# Antibody variants against gacHH

The target is Rho GTPase-activating protein gacHH from Dictyostelium discoideum.

Target sequence: SNKESLPFRRDVIEKVINHLRENSLDTEGIFRLSGNMESVRGIVKSFAHGEPNLSFEVHNISNALKHYLRSLDPPLIPYEFFLMLLDARKNEDAETIRNIFWKIPSDNRVVLTLLVDLMVKISENSNVNKMNSKNLSIVFGPTILKPRTPTLDRMALMTETQLQCGIIQTFIEDFHYIF

Starting antibody Fv, numbered sequentially along each chain: VH: EVQLVESGGDLVQPGGSLRLSCAASGFYFSTTYMHWVRQAPGKGLEWVSFISDTSSVIEYADSVKDRFTISRDNAKKSLYLQMTSLRAEDTAVYYCAKNKVDAFDIWGQGTLVTVSS VL: EIVMTQSPATLSVSPGERATLSCRASQSVHSDLHWYQQKPGQAPRRLIYYASDRATGIPARFSGSGSGTEFTLTISSLQSEDFAIYYCQQWYDWPPTFGGGTKVEIK

Co-folded model of the target and the binder:
Amino acid sequence: SNKESLPFRRDVIEKVINHLRENSLDTEGIFRLSGNMESVRGIVKSFAHGEPNLSFEVHNISNALKHYLRSLDPPLIPYEFFLMLLDARKNEDAETIRNIFWKIPSDNRVVLTLLVDLMVKISENSNVNKMNSKNLSIVFGPTILKPRTPTLDRMALMTETQLQCGIIQTFIEDFHYIF
Amino acid sequence: EVQLVESGGDLVQPGGSLRLSCAASGFYFSTTYMHWVRQAPGKGLEWVSFISDTSSVIEYADSVKDRFTISRDNAKKSLYLQMTSLRAEDTAVYYCAKNKVDAFDIWGQGTLVTVSS
Amino acid sequence: EIVMTQSPATLSVSPGERATLSCRASQSVHSDLHWYQQKPGQAPRRLIYYASDRATGIPARFSGSGSGTEFTLTISSLQSEDFAIYYCQQWYDWPPTFGGGTKVEIK
Repeated sequence: SNKESLPFRRDVIEKVINHLRENSLDTEGIFRLSGNMESVRGIVKSFAHGEPNLSFEVHNISNALKHYLRSLDPPLIPYEFFLMLLDARKNEDAETIRNIFWKIPSDNRVVLTLLVDLMVKISENSNVNKMNSKNLSIVFGPTILKPRTPTLDRMALMTETQLQCGIIQTFIEDFHYIF
Repeated sequence: EVQLVESGGDLVQPGGSLRLSCAASGFYFSTTYMHWVRQAPGKGLEWVSFISDTSSVIEYADSVKDRFTISRDNAKKSLYLQMTSLRAEDTAVYYCAKNKVDAFDIWGQGTLVTVSS
Repeated sequence: EIVMTQSPATLSVSPGERATLSCRASQSVHSDLHWYQQKPGQAPRRLIYYASDRATGIPARFSGSGSGTEFTLTISSLQSEDFAIYYCQQWYDWPPTFGGGTKVEIK
């Protein structure tokens, strides 16, 4: 993949998530195991153009979604919510996390809800697919929640990363409360 | 053929520094998560550090987290461990490993670090 | 951190006999438990992953069982190449941890 930002396309992301919801819940290592990188790049390009090509093995689709979300600028959770969410997570304050979620723009909230619902379904079947909330948090924490300016302090970066992953775990584990 | 090859192990004095390297081949390095795991002579295995494919998630064992820095160069298919403020208890064979979900499926041959005055 | 306890520390077994190795987790790891074999001077080799799934190329005489906190590795008919140290490992939660090992040696 590359560092070029890609346009946010709600309708594309919805189609891809729905496809994965129907085809990935039994797939070992979904979102974690590699796909074919040439295929993944082509699929990401199709997402960016608004015409998602889903005629590929499921690991290629899940990797394409992951790379597409990484390439969004602003990210799925807009930059202004980063510090608020991290602080709420640091204080273990799920009520505040819920309040912040509902302030996120409507299109982003819909996509985030569908994405986290998919993660919940995957984690509920983790005996088969091997992807529990810890595994999914590593994949999605820094994918959808990013600072505008990354810190250069290594200890602060480690702390931020732990909080980013913690927010995704909270989203998955407290889905019915937050969403 | 999938391979991991460590290098850089040496004899160093307490308080010293050392940089370990791990060269990867035969798989998509840029999409894998990587670890360092160590084994003191005659002892068991101890996980040391983790780095995700994009370096966006990094974790350390408590015993090393203020002294060691994990990094990777995806273009060079290489993993690194920068060690500083070395102590006698850091003496070990250091392995790089890749995980397949939560298990370590491929290991390097290891490189020996000896911290002795 | 989840502590993994292996027993016995050393197991003396005659070739052709059955070896049974135990691994206990300080809290449930569900099925997120993996087994490795390590011979002198060599890196560990993955044997069993997710409690019971044999890694590619591992002989059928190796089997794993268990869930939650109690796990067993069984070698049904010990061969000369099976004398080694065996480790269990979890990464159900941070950090990944290993048991202290069981050395299987010739009786």

All structures and effects on binding described here are computed predictions, not measurements.

1. The starting design is the first reference. Its heavy-chain Glu59 hydrogen-bonds to target Gln162, while light-chain His30 has no steady contact. Does heavy-chain Glu59→Ser / light-chain His30→Gln give the target a stronger partner? Prediction: no, a far weaker one. The candidate cannot be placed reliably on the target. Serine may be too short to reach Gln162, though the mutations are not tested separately.

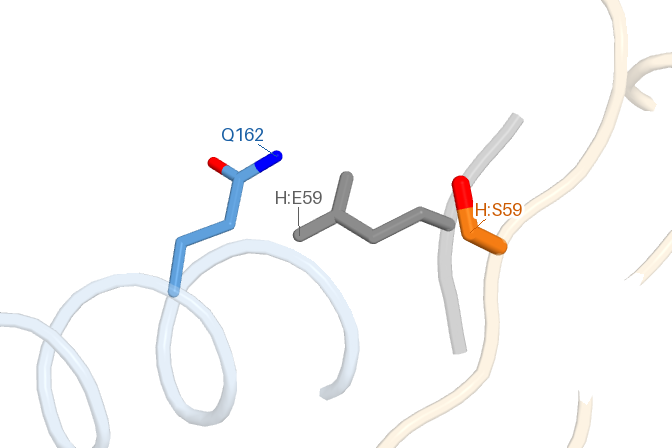
Heavy-chain Glu59→Ser beside target Gln162, with the old side chain gray, the new one orange and target residues blue. In every panel, a dashed line is a polar contact in that particular model; only those that persist from model to model count as bonds in the text.

2. Heavy-chain Tyr28 rests against target Met37, and light-chain Tyr50 against target Lys130. Is the heavy-chain Tyr28→Phe / light-chain Tyr50→Gln candidate a tighter or looser binder than the reference? Prediction: much looser. The glutamine still meets Lys130, but the phenylalanine has no stable contact. Either the lost heavy-chain hydroxyl or the lost light-chain ring could be responsible.

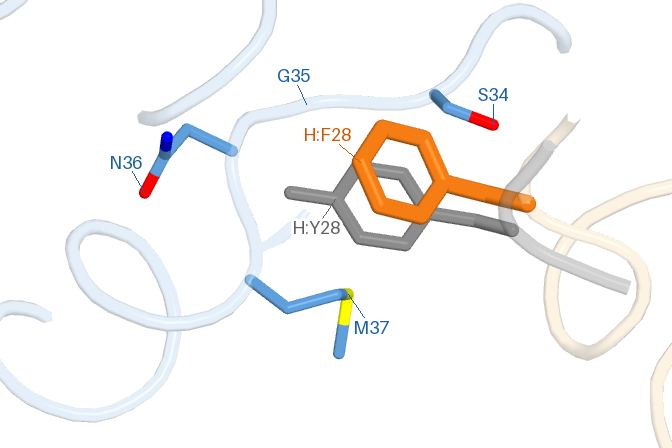
Heavy-chain Tyr28→Phe beside target Ser34, Gly35, Asn36 and Met37.

3. Heavy-chain Lys100 only grazes target Leu33, and light-chain His30 has no steady partner. What is the verdict on heavy-chain Lys100→Leu / light-chain His30→Gln? Prediction: favorable, with stronger binding, so this becomes the reference. The leucine settles against Leu33, and heavy-chain Tyr28 gains contact with target Ser34 and Asn36. Since the glutamine makes no lasting contact, hydrophobic pairing of the leucines is the likelier explanation, although neither mutation is tested alone.

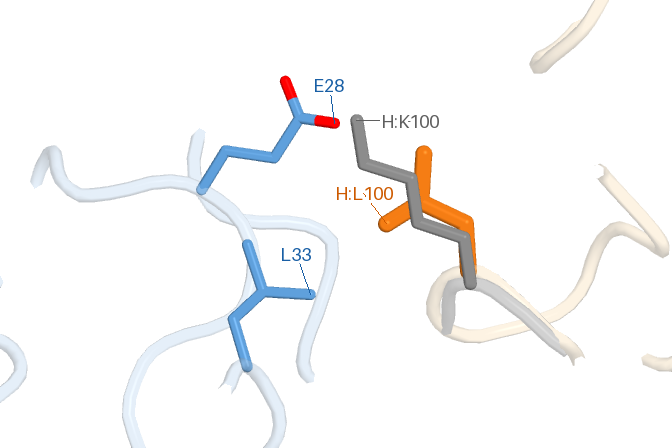
Heavy-chain Lys100→Leu beside target Glu28 and Leu33.

4. Heavy-chain Ser56 lies against target Pro142, and light-chain Asp53 brushes target Lys130. Is heavy-chain Ser56→Tyr / light-chain Asp53→Gln a good or bad idea? Prediction: a bad idea, as binding drops. The tyrosine adds contacts with target Leu157, Thr161 and Gln164, but the first heavy-chain binding loop, CDR-H1, loses contacts with target Ser34 and Asn36. The bulky ring may shift the antibody, or removing a negative charge near Lys130 may be costly.

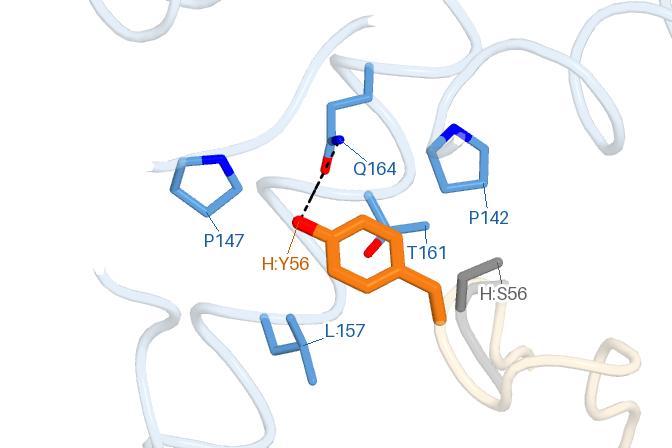
Heavy-chain Ser56→Tyr beside target Pro142, Leu157, Thr161 and Gln164.

5. Heavy-chain Thr32, in CDR-H1, makes only glancing contact with target Ser34. Does Thr32→Ser leave binding unchanged? Prediction: no, binding falls sharply. The serine skims target Arg32, and heavy-chain Tyr28 loses its hold on target Ser34, Asn36 and Met37. The threonine methyl probably helps keep the loop in shape.

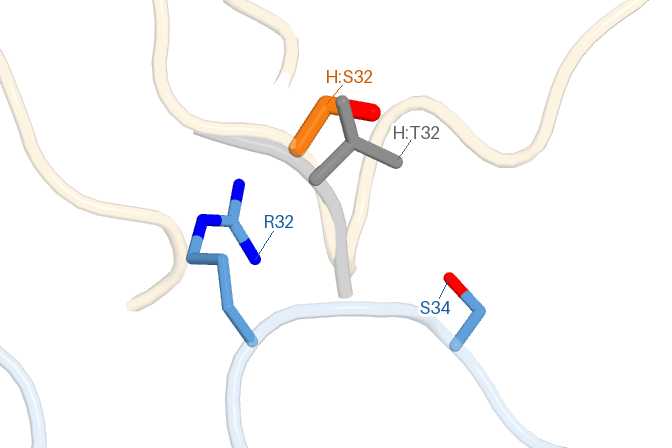
Heavy-chain Thr32→Ser beside target Arg32 and Ser34.

6. Heavy-chain Val57, in CDR-H2, nestles against target Ile138, Pro142 and Thr161. True or false: Val57→Leu favors binding? Prediction: false, it strongly disfavors binding. Leucine reaches target Gln162 and Cys165 but leaves Pro142, and heavy-chain Tyr28 again loses its contacts. The longer side chain seems to fit poorly enough to disturb other parts of the interface.

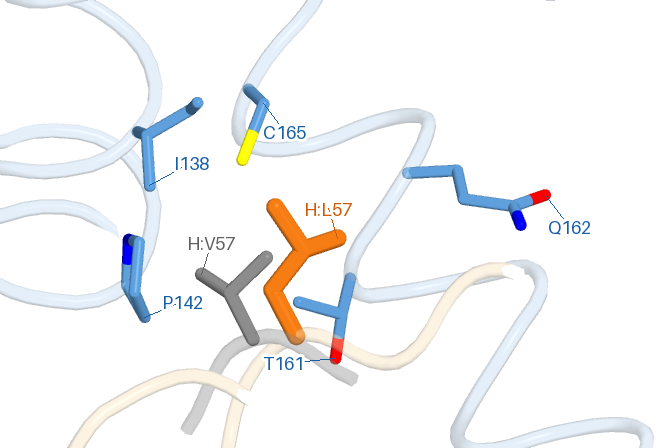
Heavy-chain Val57→Leu beside target Ile138, Pro142, Thr161, Gln162 and Cys165.

7. Heavy-chain Tyr33 touches target Arg32 and Ile138, and heavy-chain Thr54 touches target Arg70. Does Tyr33→Trp / Thr54→Asp make a stronger partner? Prediction: yes, and this candidate becomes the reference. Tryptophan keeps the old contacts and adds target Val139, while the aspartate forms a salt bridge with Arg70. Further bridges link heavy-chain Asp53 to target Lys66 and heavy-chain Asp102 to target Arg32. Broader hydrophobic cover and better charge matching may both contribute.

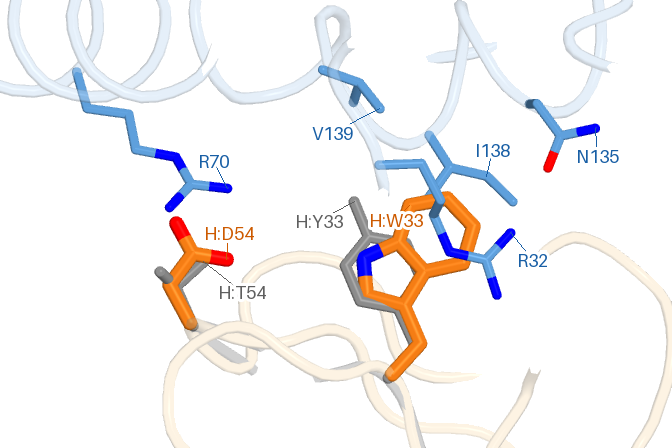
Heavy-chain Tyr33→Trp / Thr54→Asp beside target Arg32, Arg70, Asn135, Ile138 and Val139.

8. Heavy-chain Asp102, in CDR-H3, forms salt bridges with target Arg32 and Lys134 and a hydrogen bond with target Asn135. Does Asp102→Glu bind more tightly or more loosely? Prediction: more loosely. Glutamate keeps Lys134 and Asn135 but loses the Arg32 bridge. The charge is unchanged, so its extra length probably prevents it from serving all these partners at once.

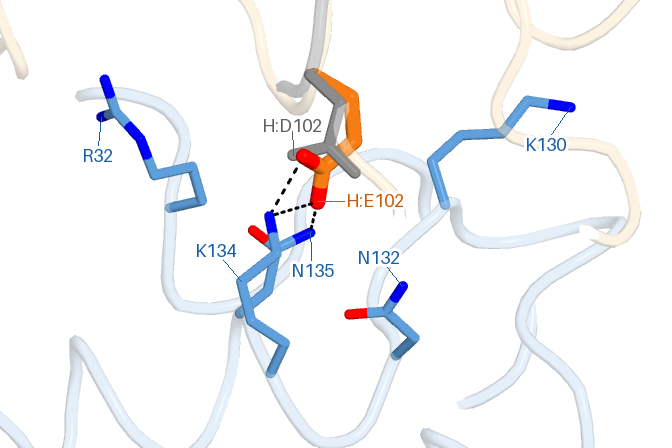
Heavy-chain Asp102→Glu beside target Arg32, Lys134 and Asn135.

9. Heavy-chain Asn99, also in CDR-H3, hydrogen-bonds to target Arg32. What is the verdict on Asn99→Glu? Prediction: indifferent, with no real change, so the reference stays. Glutamate forms a salt bridge with Arg32, but a backbone hydrogen bond between heavy-chain Val101 and that arginine disappears, and light-chain Asp53 approaches the like-charged target Glu28. The gains and costs may cancel.

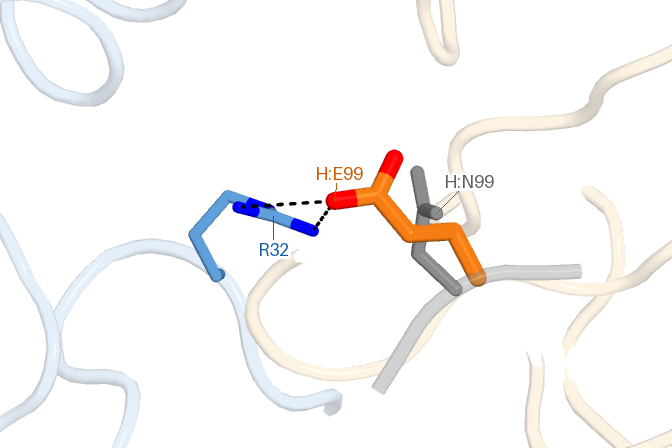
Heavy-chain Asn99→Glu beside target Arg32.

10. The reference still has heavy-chain Asn99 hydrogen-bonded to target Arg32. Is Asn99→Ser a good or bad idea? Prediction: a bad idea, as binding drops steeply. No trustworthy arrangement of the complex emerges, so contacts cannot explain the result. Serine may simply be too short to engage the arginine.

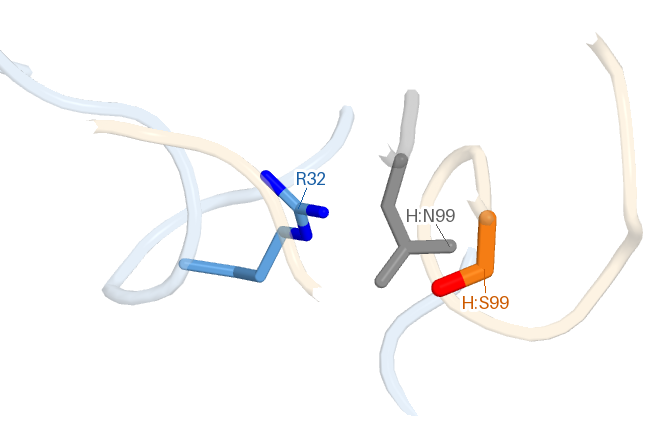
Heavy-chain Asn99→Ser beside target Arg32.

11. Heavy-chain Asn99→Asp replaces the same hydrogen-bond partner of target Arg32. Does it leave binding unchanged? Prediction: no, binding rises slightly, making this the reference. Aspartate forms a salt bridge with Arg32, with the same drawbacks as glutamate. Adding charge while keeping asparagine's length may explain its small edge.

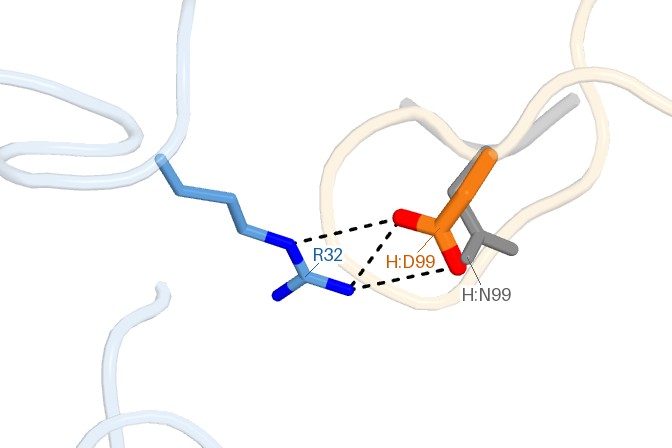
Heavy-chain Asn99→Asp beside target Arg32.

12. Heavy-chain Val57 still sits against target Ile138, Pro142 and Thr161. True or false: Val57→Thr favors binding? Prediction: false, binding is far weaker. Threonine keeps Ile138 and Thr161 but, like leucine, loses Pro142. Its shape resembles valine's, which suggests that a hydroxyl is a poor substitute for a methyl on this largely nonpolar patch.

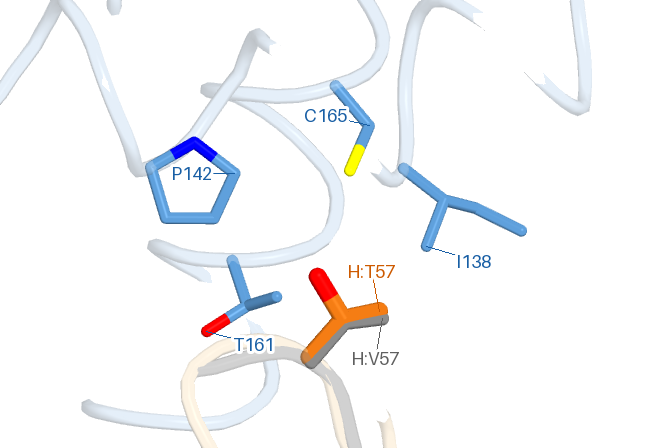
Heavy-chain Val57→Thr beside target Ile138, Pro142, Thr161 and Cys165.

13. Heavy-chain Trp33, in CDR-H1, now covers target Arg32, Asn135, Ile138 and Val139. Does Trp33→Leu give the target a stronger partner? Prediction: no, a much weaker one. Leucine retains only Arg32. Hydrophobicity alone appears insufficient, and a broad ring is probably needed to span the gap from that arginine to the helix carrying the other residues.

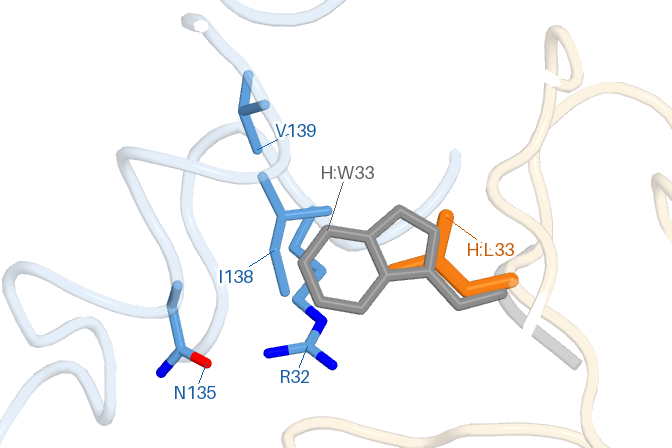
Heavy-chain Trp33→Leu beside target Arg32, Asn135, Ile138 and Val139.

14. Heavy-chain Ser56 and Val57 both touch target Pro142, with the valine also meeting target Ile138 and Thr161. Is the Ser56→Val / Val57→Phe candidate tighter or looser? Prediction: looser. The new valine keeps Pro142, while the phenylalanine trades it for target Cys165. The bridge from heavy-chain Asp53 to target Lys66 also breaks. Crowding by the ring is plausible, but either mutation could contribute.

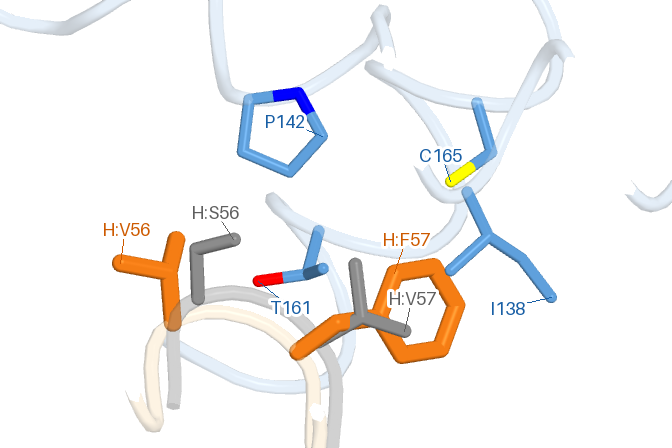
Heavy-chain Ser56→Val / Val57→Phe beside target Ile138, Pro142, Thr161 and Cys165.

The best design is candidate 11, predicted to bind far better than the start. It carries heavy-chain Tyr33→Trp / Thr54→Asp / Asn99→Asp / Lys100→Leu and light-chain His30→Gln.

Final sequence: VH: EVQLVESGGDLVQPGGSLRLSCAASGFYFSTTWMHWVRQAPGKGLEWVSFISDDSSVIEYADSVKDRFTISRDNAKKSLYLQMTSLRAEDTAVYYCAKDLVDAFDIWGQGTLVTVSS VL: EIVMTQSPATLSVSPGERATLSCRASQSVQSDLHWYQQKPGQAPRRLIYYASDRATGIPARFSGSGSGTEFTLTISSLQSEDFAIYYCQQWYDWPPTFGGGTKVEIK

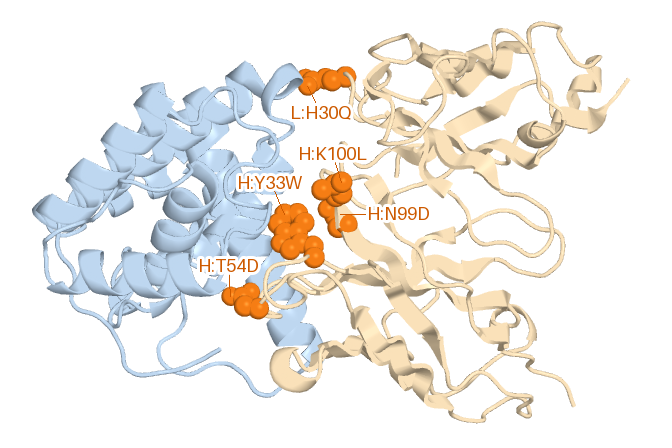
The final complex, with the target pale blue, the antibody pale orange and side chains that differ from the start as orange spheres.

The predictions favor short acidic side chains facing this target's basic residues: heavy-chain Asp99 and Asp102 at target Arg32, with Asp102 also reaching target Lys134, and heavy-chain Asp53 and Asp54 at the patch formed by target Lys66 and Arg70. Around target Ile138, they favor a broad aromatic, heavy-chain Trp33, and a compact nonpolar residue, heavy-chain Val57, which also meets target Pro142. Heavy-chain Phe50 and light-chain Trp91 and Trp94 complete that cluster, though none is varied here.

Paired mutations give more tentative support to heavy-chain Leu100 at target Leu33, and to keeping heavy-chain Tyr28, Ser56 and Glu59 and light-chain Tyr50. In the heavy chain, the predictions argue against enlarging Val57 or making it polar, lengthening Asp102, putting leucine at position 33, or putting serine at position 32 or 99. New local contacts are expected to help little if they unseat the rest of the interface.